# Fitting a nanobody to a Herbaspirillum monooxygenase

This site posed a mixed chemical problem. Aliphatic and aromatic side chains from the target's strands and helices lay close to charged arginines and acids, so a binder had to cover greasy surface while still providing polar partners. The target was an antibiotic biosynthesis monooxygenase from an unclassified Herbaspirillum, and the binder was a 122-residue nanobody (VHH).

Target sequence: MQKILISYSTRPERADENADLIRDVFDELRKTAPEGLRYMALRAANGQFFHFLQAPEGVEPFAQSEAFASFQWDIRTRLLAPAQRLDVTVVGSYGMTDDDS

Starting nanobody: QVQLVESGGGLVQAGGSLRLSCAASGSTVSKYDVGWYRQAPGKQRELVAVINKGGNTLYADSVEGRSTISSDNAKNTVYLQLSSLKPEDTAVYYCNADKDGVLSMKPDDDYWGQGTQVTVSS

Predicted complex (target, then binder):
């Protein structure tokens, strides 16, 4: 299982749009229920977004996702700077379904 | 393995124009989302323009109306035309080729050039 954290800040006027597009991704995920994906997206008050994703090694969980394609298509124009990607290790979790460690 | 080389930067007067080139080798540029970014001293690298794999273009608000991104697949090169240049456009301009997009589970497999300096004097 590969775990990554992606973070970025949006332009303030594009933050609600970004969140709405993410919500559409989660609506689609609830219908398709892709195997092995664990995913949480967070919006901070300061306009930062955080995406924590866990998936099997070598799997791209959004390859066939129309909602994700819509989210990602123009995301670069919503960002203040390129997104940062970190490979992460879980130090602890509580109350998380299926991924408590 | 993709290598990107930027060129076309230099010193220019405010109100002038430049065309930046990003020559790619090792793969065809049409397989990637290709973007131009810039970084001024002490600031974060920011998007200027992107042309995606389908040939659609997107521009940052700061350069919309003053820039054009295009590709010449025969030369395996992506261009950024900048016009009506302002001193605040002074930065190092970087070309980026990215196949997998912003949220990818794959290790970082996007490619960056070394950058070309644009300096706009008032």
């Amino acid at each position: 299982m590969q775990k990554i954290l992606i973070s970025y800040s949006t332009r303030p006027e594009r933050a609600d749009e970004n969140a709405d597009l993410i919500r559409d991704v989660f609506d689609e995920l609830r219908k398709t229920a892709p195997e092995g994906l664990r995913y949480m997206a967070l919006r901070a008050a300061n306009g930062q977004f955080f995406h924590f994703l866990q998936a099997p090694e070598g799997v791209e969980p959004f390859a066939q996702s129309e909602a994700f394609a819509s989210f990602q298509w123009d995301i670069r124009t919503r960002l203040l700077a390129p997104a940062q990607r970190l490979d992460v290790t879980v130090v602890g979790s509580y109350g998380m379904t299926d991924d408590d460690s | 393995q993709v290598q990107l080389v930027e060129s076309g930067g230099g010193l220019v007067q405010a109100g002038g124009s430049l065309r930046l080139s990003c020559a790619a080798s090792g793969s065809t540029v049409s397989k990637y989302d290709v973007g131009w970014y810039r970084q001024a001293p002490g600031k974060q690298r920011e998007l200027v323009a992107v042309i995606n794999k389908g040939g659609n273009t997107l521009y940052a608000d700061s350069v919309e109306g003053r820039s054009t991104i295009s590709s010449d697949n025969a030369k395996n090169t992506v261009y950024l035309q900048l016009s009506s240049l302002k001193p605040e456009d002074t930065a190092v301009y970087y070309c980026n080729a990215d196949k997998d997009g912003v949220l990818s589970m794959k290790p970082d497999d996007d490619y960056w050039g070394q950058g070309t300096q644009v300096t706009v004097s008032s």

Numbering is sequential along each chain rather than by an antibody scheme. Every structure and outcome here was computed, with effects judged by comparing predicted interfaces, and nothing was measured. Each mutant was built from the running best and compared with it.

## Tyrosine at 100, valine at 103, asparagine at 110

The first mutant carried three CDR3 replacements: tyrosine in place of Asp100, valine in place of Leu103 and asparagine in place of Asp110. Leu103 had filled a pocket formed by target Ile6, His51, Phe68 and Phe71, with its backbone hydrogen-bonded to target Gln72. Asp100 had grazed that glutamine, and Asp110 had no lasting partner.

The modelled interface improved greatly, and this became the running best. Val103 kept the leucine's contacts, the other two stayed peripheral, and binder Asp108 gained contact with target Arg85. A better pocket fit or the removal of two negative charges may have helped, but the contacts did not settle it.

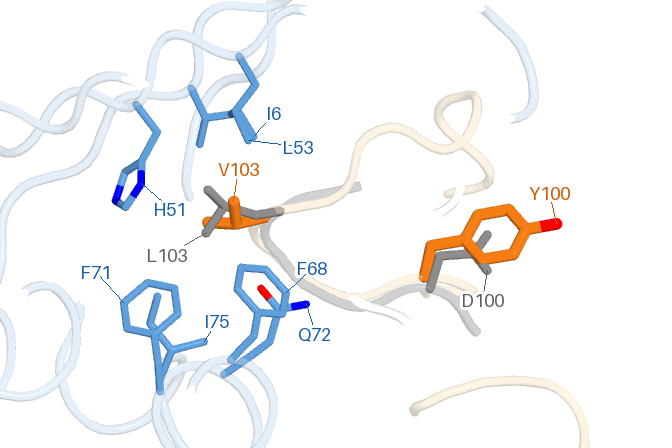
Valine in place of Leu103 and tyrosine in place of Asp100 near target Ile6, Phe68, Phe71 and Gln72, with old side chains gray, new ones orange and target residues blue. Dashes in these pictures mark polar contacts in a single prediction; a bond that most other predictions lack is treated as absent in the text.

## Leucine at 103, glycine at 104, isoleucine at 108

Next came leucine in place of the pocket residue Val103, glycine in place of Ser104 and isoleucine in place of Asp108. Ser104 had bonded through its backbone to target Arg85, against which Asp108 rested.

The mutant came out far behind in the prediction, with no reliable binding pose. Since leucine had occupied the pocket in the starting design, a loosened backbone or the lost acid seemed likelier to explain the vanished pose.

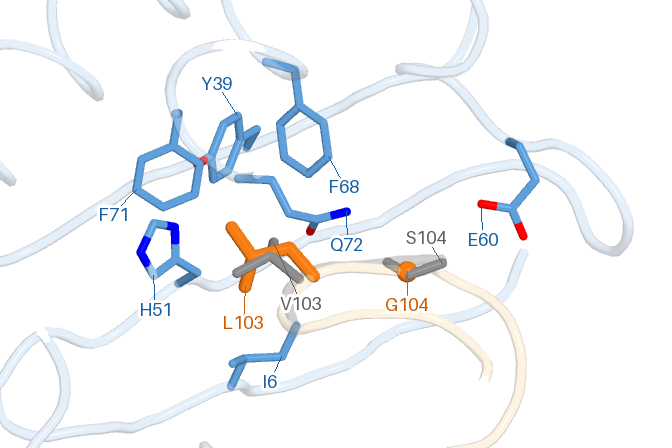
Leucine in place of Val103 and glycine in place of Ser104, with target Ile6, Phe68 and Gln72.

## Alanine at 105

This mutant had alanine in place of Met105, a CDR3 residue that had spread across target Gln2, Ile4, Leu53, Gln54, Ala55 and Pro61 and made a backbone hydrogen bond to Gln2.

Predicted binding was stronger, and the alanine was carried forward. It touched only target Leu53, but binder Val103 now reached Leu53 too, Tyr100 made a backbone bond to target Gln72, and framework Arg45 met target Pro82. The methionine had perhaps been propping the loop away from a better seat, despite its many contacts.

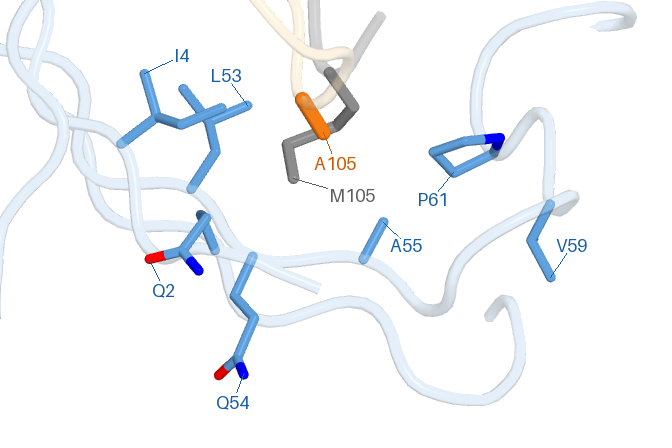
Alanine in place of Met105, with target Gln2, Ile4, Leu53 and Pro61.

## Methionine at 58, tyrosine at 98, isoleucine at 103

This mutant combined methionine in place of Leu58, tyrosine in place of Asp98 and isoleucine in place of the pocket's Val103. Leu58, in CDR2, had lain against target Trp73 and Asp74, while Asp98, in CDR3, had formed a salt bridge with target Arg76.

The modelled interface deteriorated sharply. Met58 added target Thr77, Ile103 exchanged target Leu53 for side-on contact with Gln72, and Tyr98 merely leaned on Arg76. The lost charge pair was a plausible cause, though not an isolated one.

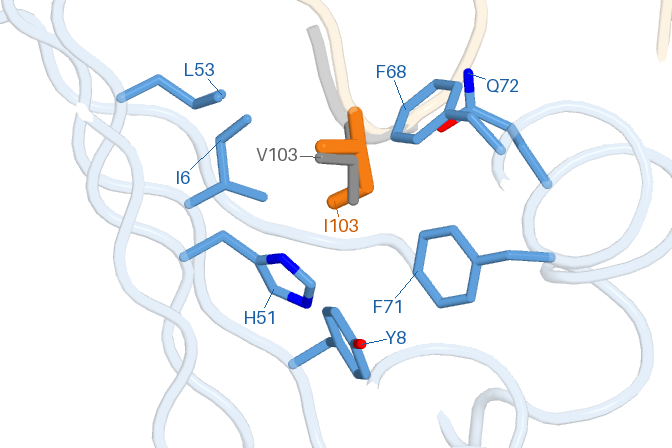
Isoleucine in place of Val103, with target Ile6, His51, Leu53 and Phe71.

## Isoleucine at 104

The sole change was isoleucine in place of Ser104, whose backbone had bonded to target Arg85.

This was predicted to be severely damaging, and no dependable pose remained. A bulky, branched side chain may have prevented the loop from taking the shape that this backbone bond needed.

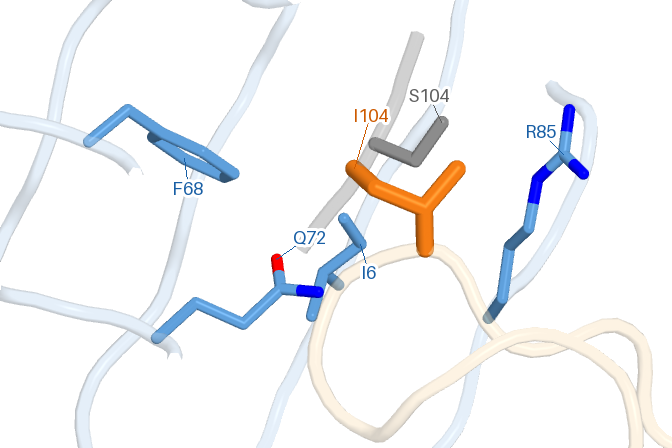
Isoleucine in place of Ser104, with target Phe68, Gln72 and Arg85.

## Glutamine at 98, tryptophan at 102, aspartate at 107

Here CDR3 received glutamine in place of Asp98, tryptophan in place of Val102 and aspartate in place of Pro107. Asp98 had paired with target Arg76, Val102 had nestled against target Ile75 and Arg76, and Pro107 had brushed target Arg85.

Predicted binding was much weaker, and the model could not place the nanobody with confidence. Losing the salt bridge or forcing an indole into a valine's space could each have been responsible.

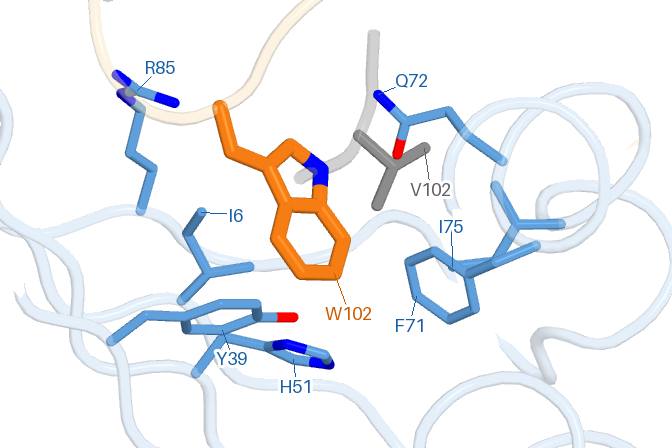
Tryptophan in place of Val102, laid onto the earlier design's pose, with target Phe71, Ile75 and Arg85.

## Leucine at 103, phenylalanine at 105, arginine at 106

The replacements were leucine in place of Val103, phenylalanine in place of Ala105 and arginine in place of Lys106. Val103 had sat in the pocket, Ala105 had touched target Leu53, and Lys106 had made a salt bridge to target Glu60 and a backbone bond to target Arg85.

The combination was predicted to weaken binding greatly. Phe105 reached target Ile4 and made backbone bonds to Gln2 and Arg85, and Arg106 kept the salt bridge. However, Leu103 lacked the bond to target Gln72, and binder Gln44 and Leu58 lost target Ala81 and Trp73, respectively. Added bulk may have shifted the whole nanobody.

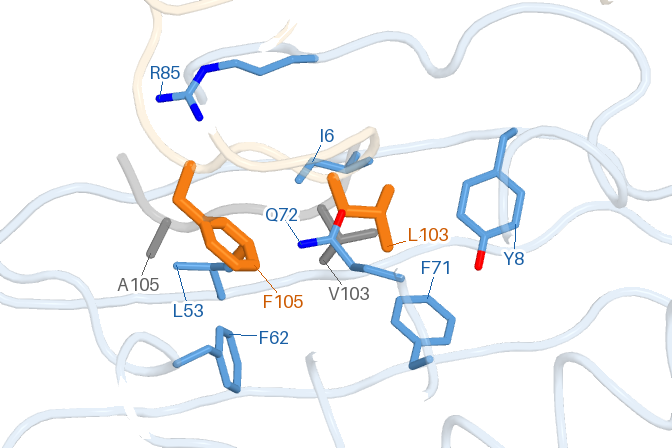
Leucine in place of Val103 and phenylalanine in place of Ala105, with target Ile6, Leu53 and Gln72.

## Leucine at 102

This mutant had only leucine in place of Val102, which had rested on target Ile75 and Arg76.

It fell far behind in the prediction. Leu102 kept Ile75 but lost Arg76, and binder Val103 lost target Leu53, although new hydrogen bonds formed to target Gln72 and Glu60. One extra carbon had apparently been enough to reseat the loop less favorably.

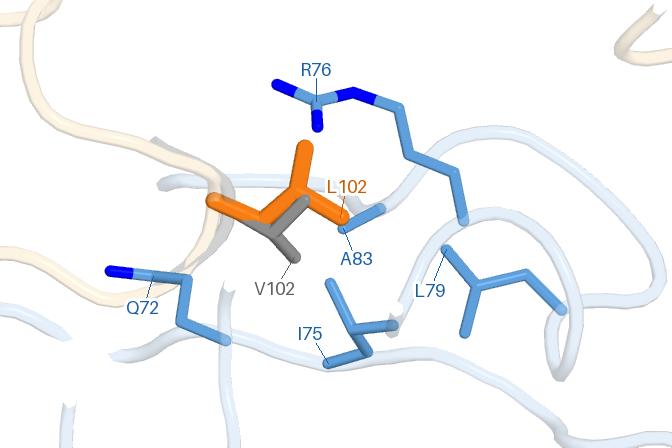
Leucine in place of Val102, with target Gln72, Ile75 and Arg76.

## Leucine at 52, glycine at 98, leucine at 108

Three polar residues changed, with leucine in place of Asn52, glycine in place of Asp98 and leucine in place of Asp108. Asn52, in CDR2, had skimmed target Trp73 and Arg76, Asp98 had bridged to Arg76, and Asp108 had touched target Arg85.

The modelled interface deteriorated greatly. Leu52 covered target Trp73, Asp74 and Thr77, and Leu108 stayed on Arg85, but the salt bridge disappeared and binder Gln44, Leu47 and Leu58 each lost a contact. New hydrophobic packing probably could not make up for removing acids beside two arginines.

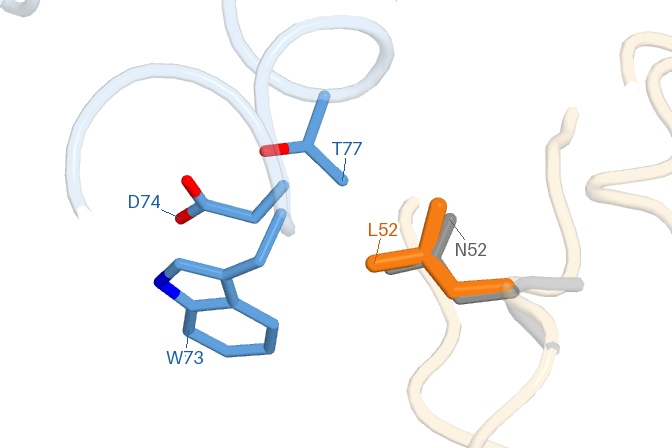
Leucine in place of Asn52, with the old binder laid onto the new pose, beside target Trp73, Asp74 and Thr77.

## Aspartate at 58, glycine at 103, threonine at 104

This mutant carried aspartate in place of Leu58, glycine in place of Val103 and threonine in place of Ser104. The old residues had, respectively, covered target Trp73 and Asp74, filled the pocket and bonded to target Arg85.

Predicted binding was far weaker, with no trustworthy pose. Each replacement was suspect: an acid beside target Asp74, an emptied pocket, and another branched residue at 104.

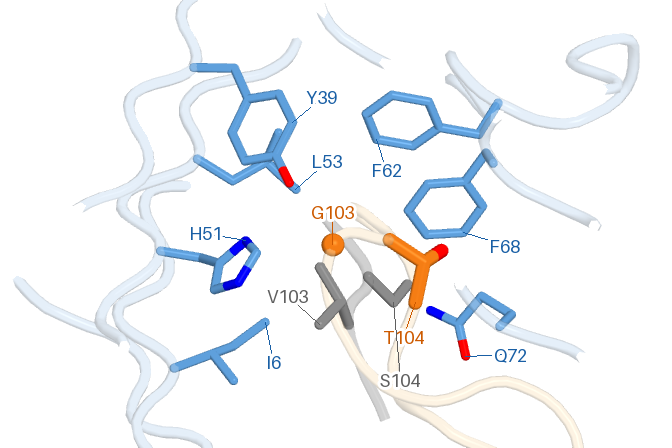
Glycine in place of Val103 and threonine in place of Ser104, with target Ile6, His51 and Phe68.

## Phenylalanine at 58

The single replacement was phenylalanine in place of Leu58, the neighbor of target Trp73 and Asp74.

It was predicted to be tolerated, with no clear gain, and was not kept. The ring touched the same two residues, suggesting that this patch had room for more bulk but did not reward it.

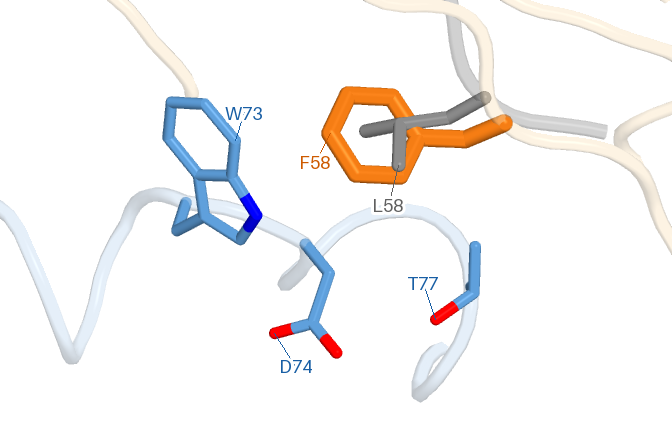
Phenylalanine in place of Leu58, with target Trp73, Asp74 and Thr77.

## Arginine at 106, isoleucine at 107, glutamate at 109

Late in CDR3 came arginine in place of Lys106, isoleucine in place of Pro107 and glutamate in place of Asp109. Lys106 had engaged target Glu60 and Arg85, Pro107 had only grazed Arg85, and Asp109 had no persistent contact.

The mutant came out ahead in the prediction and became the running best. Ile107 lay across target Ile4, Arg85, Leu86 and Asp87, while Arg106 lost the salt bridge and Glu109 remained unengaged. The new packing on the target's strands was the likeliest benefit, although isoleucine was never tested alone.

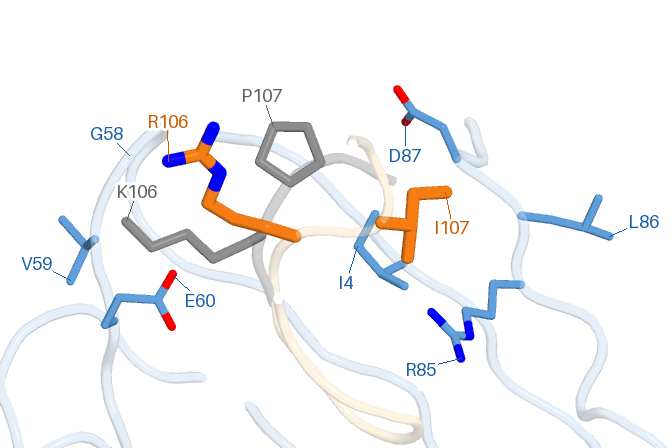
Isoleucine in place of Pro107 and arginine in place of Lys106, with target Ile4, Glu60, Arg85 and Leu86.

## Histidine at 58, phenylalanine at 100, valine at 101

This mutant had histidine in place of Leu58, phenylalanine in place of Tyr100 and valine in place of Gly101. Leu58 had covered target Trp73 and Asp74, Tyr100 had brushed target Glu60 and Gln72, and the Gly101 backbone had bonded to target Arg85.

The set was predicted to be very damaging, leaving no credible pose. Glycine allows backbone angles that valine resists, so 101 was a reasonable but unproven suspect.

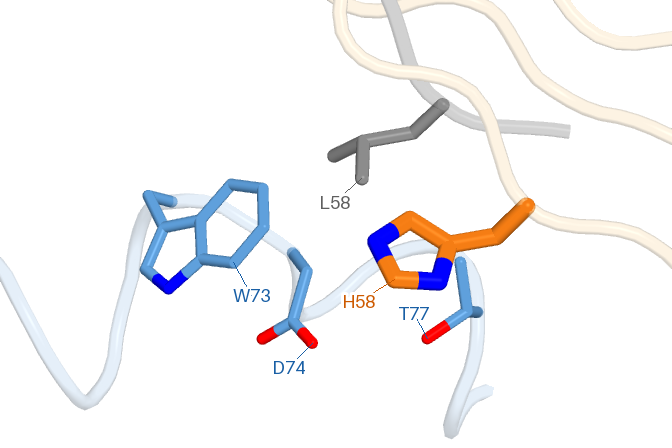
Histidine in place of Leu58, with target Trp73, Asp74 and Thr77.

## Aspartate at 100, glycine at 105, isoleucine at 110

Next were aspartate in place of Tyr100, glycine in place of Ala105 and isoleucine in place of Asn110. All three had made only glancing contact: Tyr100 with target Glu60 and Gln72, Ala105 with target Gln2, Ile4, Leu53 and Ala55, and Asn110 with target Arg85.

Predicted binding was much weaker. Yet Ile110 settled onto Arg85 and binder Arg106 formed a salt bridge with Glu60, so the contacts did not explain the loss. The restored negative charge or a floppier loop might have contributed.

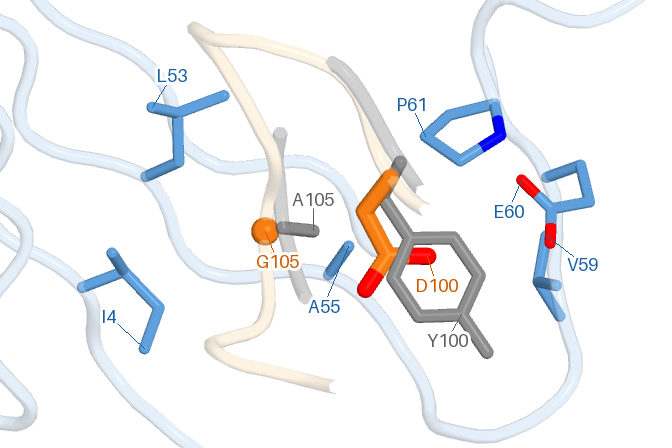
Glycine in place of Ala105 and aspartate in place of Tyr100, with target Ile4, Leu53 and Glu60.

## Isoleucine at 58

This mutant had isoleucine in place of Leu58, which had contacted target Trp73 and Asp74.

The modelled interface was essentially unchanged, and leucine stayed. Ile58 retained only Trp73, hinting that the Asp74 contact mattered little.

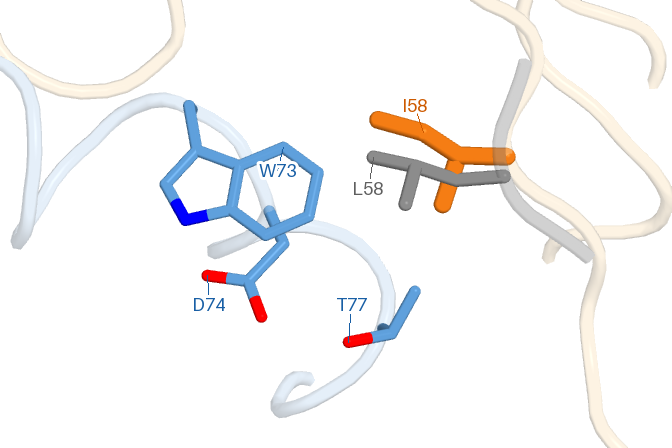
Isoleucine in place of Leu58, with target Trp73, Asp74 and Thr77.

## Glutamate at 33

CDR1 received glutamate in place of Asp33, which had lain against target Arg76 in a salt bridge.

The mutant came out level in the prediction and was not adopted. Glu33 preserved both interactions, though binder Val102 lost a backbone bond to target Arg85. The flexible arginine could apparently accommodate either acid.

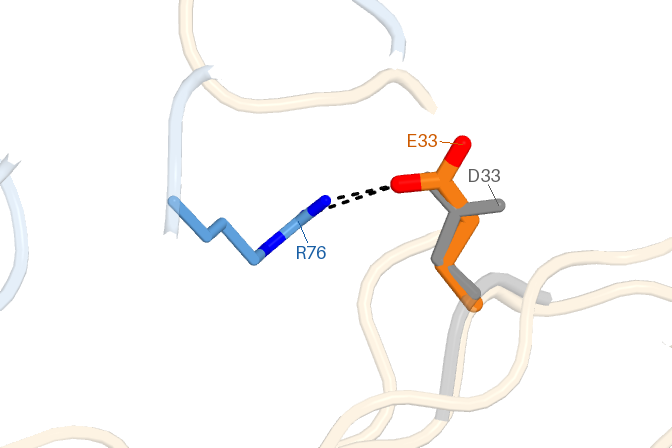
Glutamate in place of Asp33, with target Arg76.

## Leucine at 59

The change was leucine in place of Tyr59, a CDR2 residue with only faint contact to target Thr77.

Predicted binding hardly moved, and the running best stood. Leu59 had no regular partner, consistent with a position on the fringe of the interface.

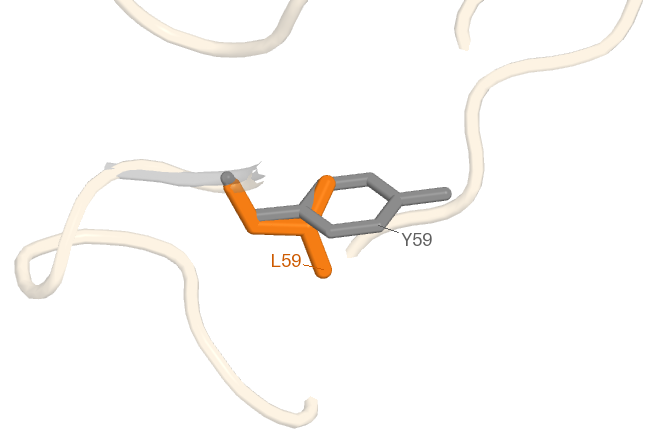
Leucine in place of Tyr59, with no target residue close enough to draw.

## Lysine at 100, leucine at 102 and 103

This mutant combined lysine in place of Tyr100 with leucine in place of both Val102 and Val103. Tyr100 had skirted target Glu60 and Gln72, Val102 had touched target Ile75 and Arg76 and bonded to Arg85, and Val103 had occupied the pocket.

Together they were predicted to weaken binding severely, and no convincing pose emerged. Leu102 had already fared badly alone, and enlarging its neighbor may have added to the crowding.

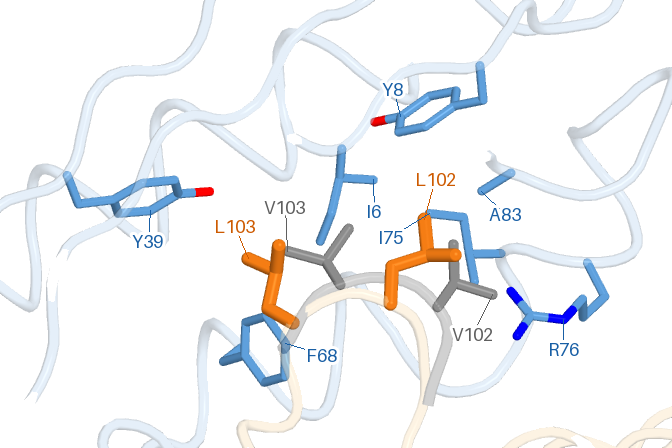
Leucine in place of both Val102 and Val103, with target Ile6, Phe68, Ile75 and Arg76.

## Glutamate at 33, tyrosine at 103, lysine at 110

The replacements were glutamate in place of Asp33, tyrosine in place of Val103 and lysine in place of Asn110. Asp33 had paired with target Arg76, Val103 had filled the pocket, and Asn110 had just reached target Arg85.

The mutant ended far behind in the prediction, without a well-defined pose. Because Glu33 had been neutral alone, suspicion fell on an oversized ring in the pocket or a positive charge beside Arg85.

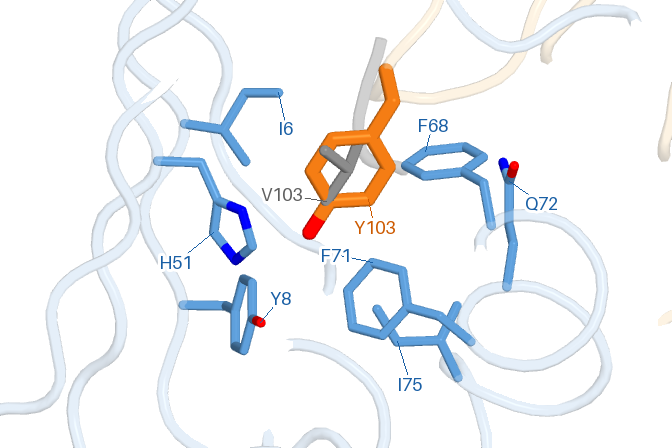
Tyrosine in place of Val103, with target Ile6, His51, Phe68 and Phe71.

## The resulting nanobody and its site

The best design overall was the mutant that introduced Arg106, Ile107 and Glu109, having inherited Tyr100, Val103, Ala105 and Asn110. All seven replacements lay in CDR3. Its interface was confidently modelled, and its predicted binding was far stronger than that of the start.

Final nanobody: QVQLVESGGGLVQAGGSLRLSCAASGSTVSKYDVGWYRQAPGKQRELVAVINKGGNTLYADSVEGRSTISSDNAKNTVYLQLSSLKPEDTAVYYCNADKYGVVSARIDENYWGQGTQVTVSS

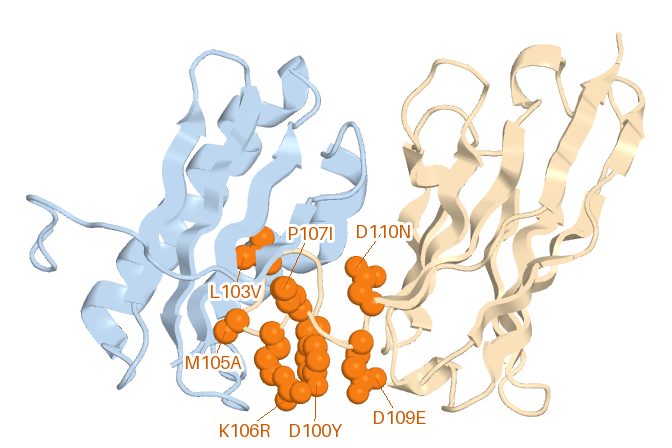
The whole final complex, with the target pale blue, the binder pale orange and the side chains that differ from the start as orange spheres.

The predictions favored a compact hydrophobic core in CDR3: Val102 against target Ile75 and Arg76, Val103 in the pocket of target Ile6, His51, Phe68 and Phe71, and Ile107 on the strands near target Ile4 and Leu86. Around it, they favored small residues at binder 101, 104 and 105, with backbone hydrogen bonds from the loop to target Gln72 and Arg85. The evidence was direct at 102, 104 and 105, but came from combined replacements at 101, 103 and 107.

The favored design also answered target arginines with acids: binder Asp33 and Asp98 met Arg76, Asp98 also met Arg85, and Asp61 met Arg11. Either acid served at 33, and leucine, isoleucine or phenylalanine served at 58 against target Trp73. Framework Tyr37, Gln44, Leu47 and Trp112 supplied packing around target Arg76, Thr77, Ala81 and Pro82.

The predictions argued most directly against enlarging binder Val102, Ser104 or Ala105. Every mutant that removed Asp98 or moved away from Val103 also fell far behind, though always with other replacements present. Extra contacts alone were a poor guide, and the modelled site appeared to prefer side chains small enough to let the loop settle.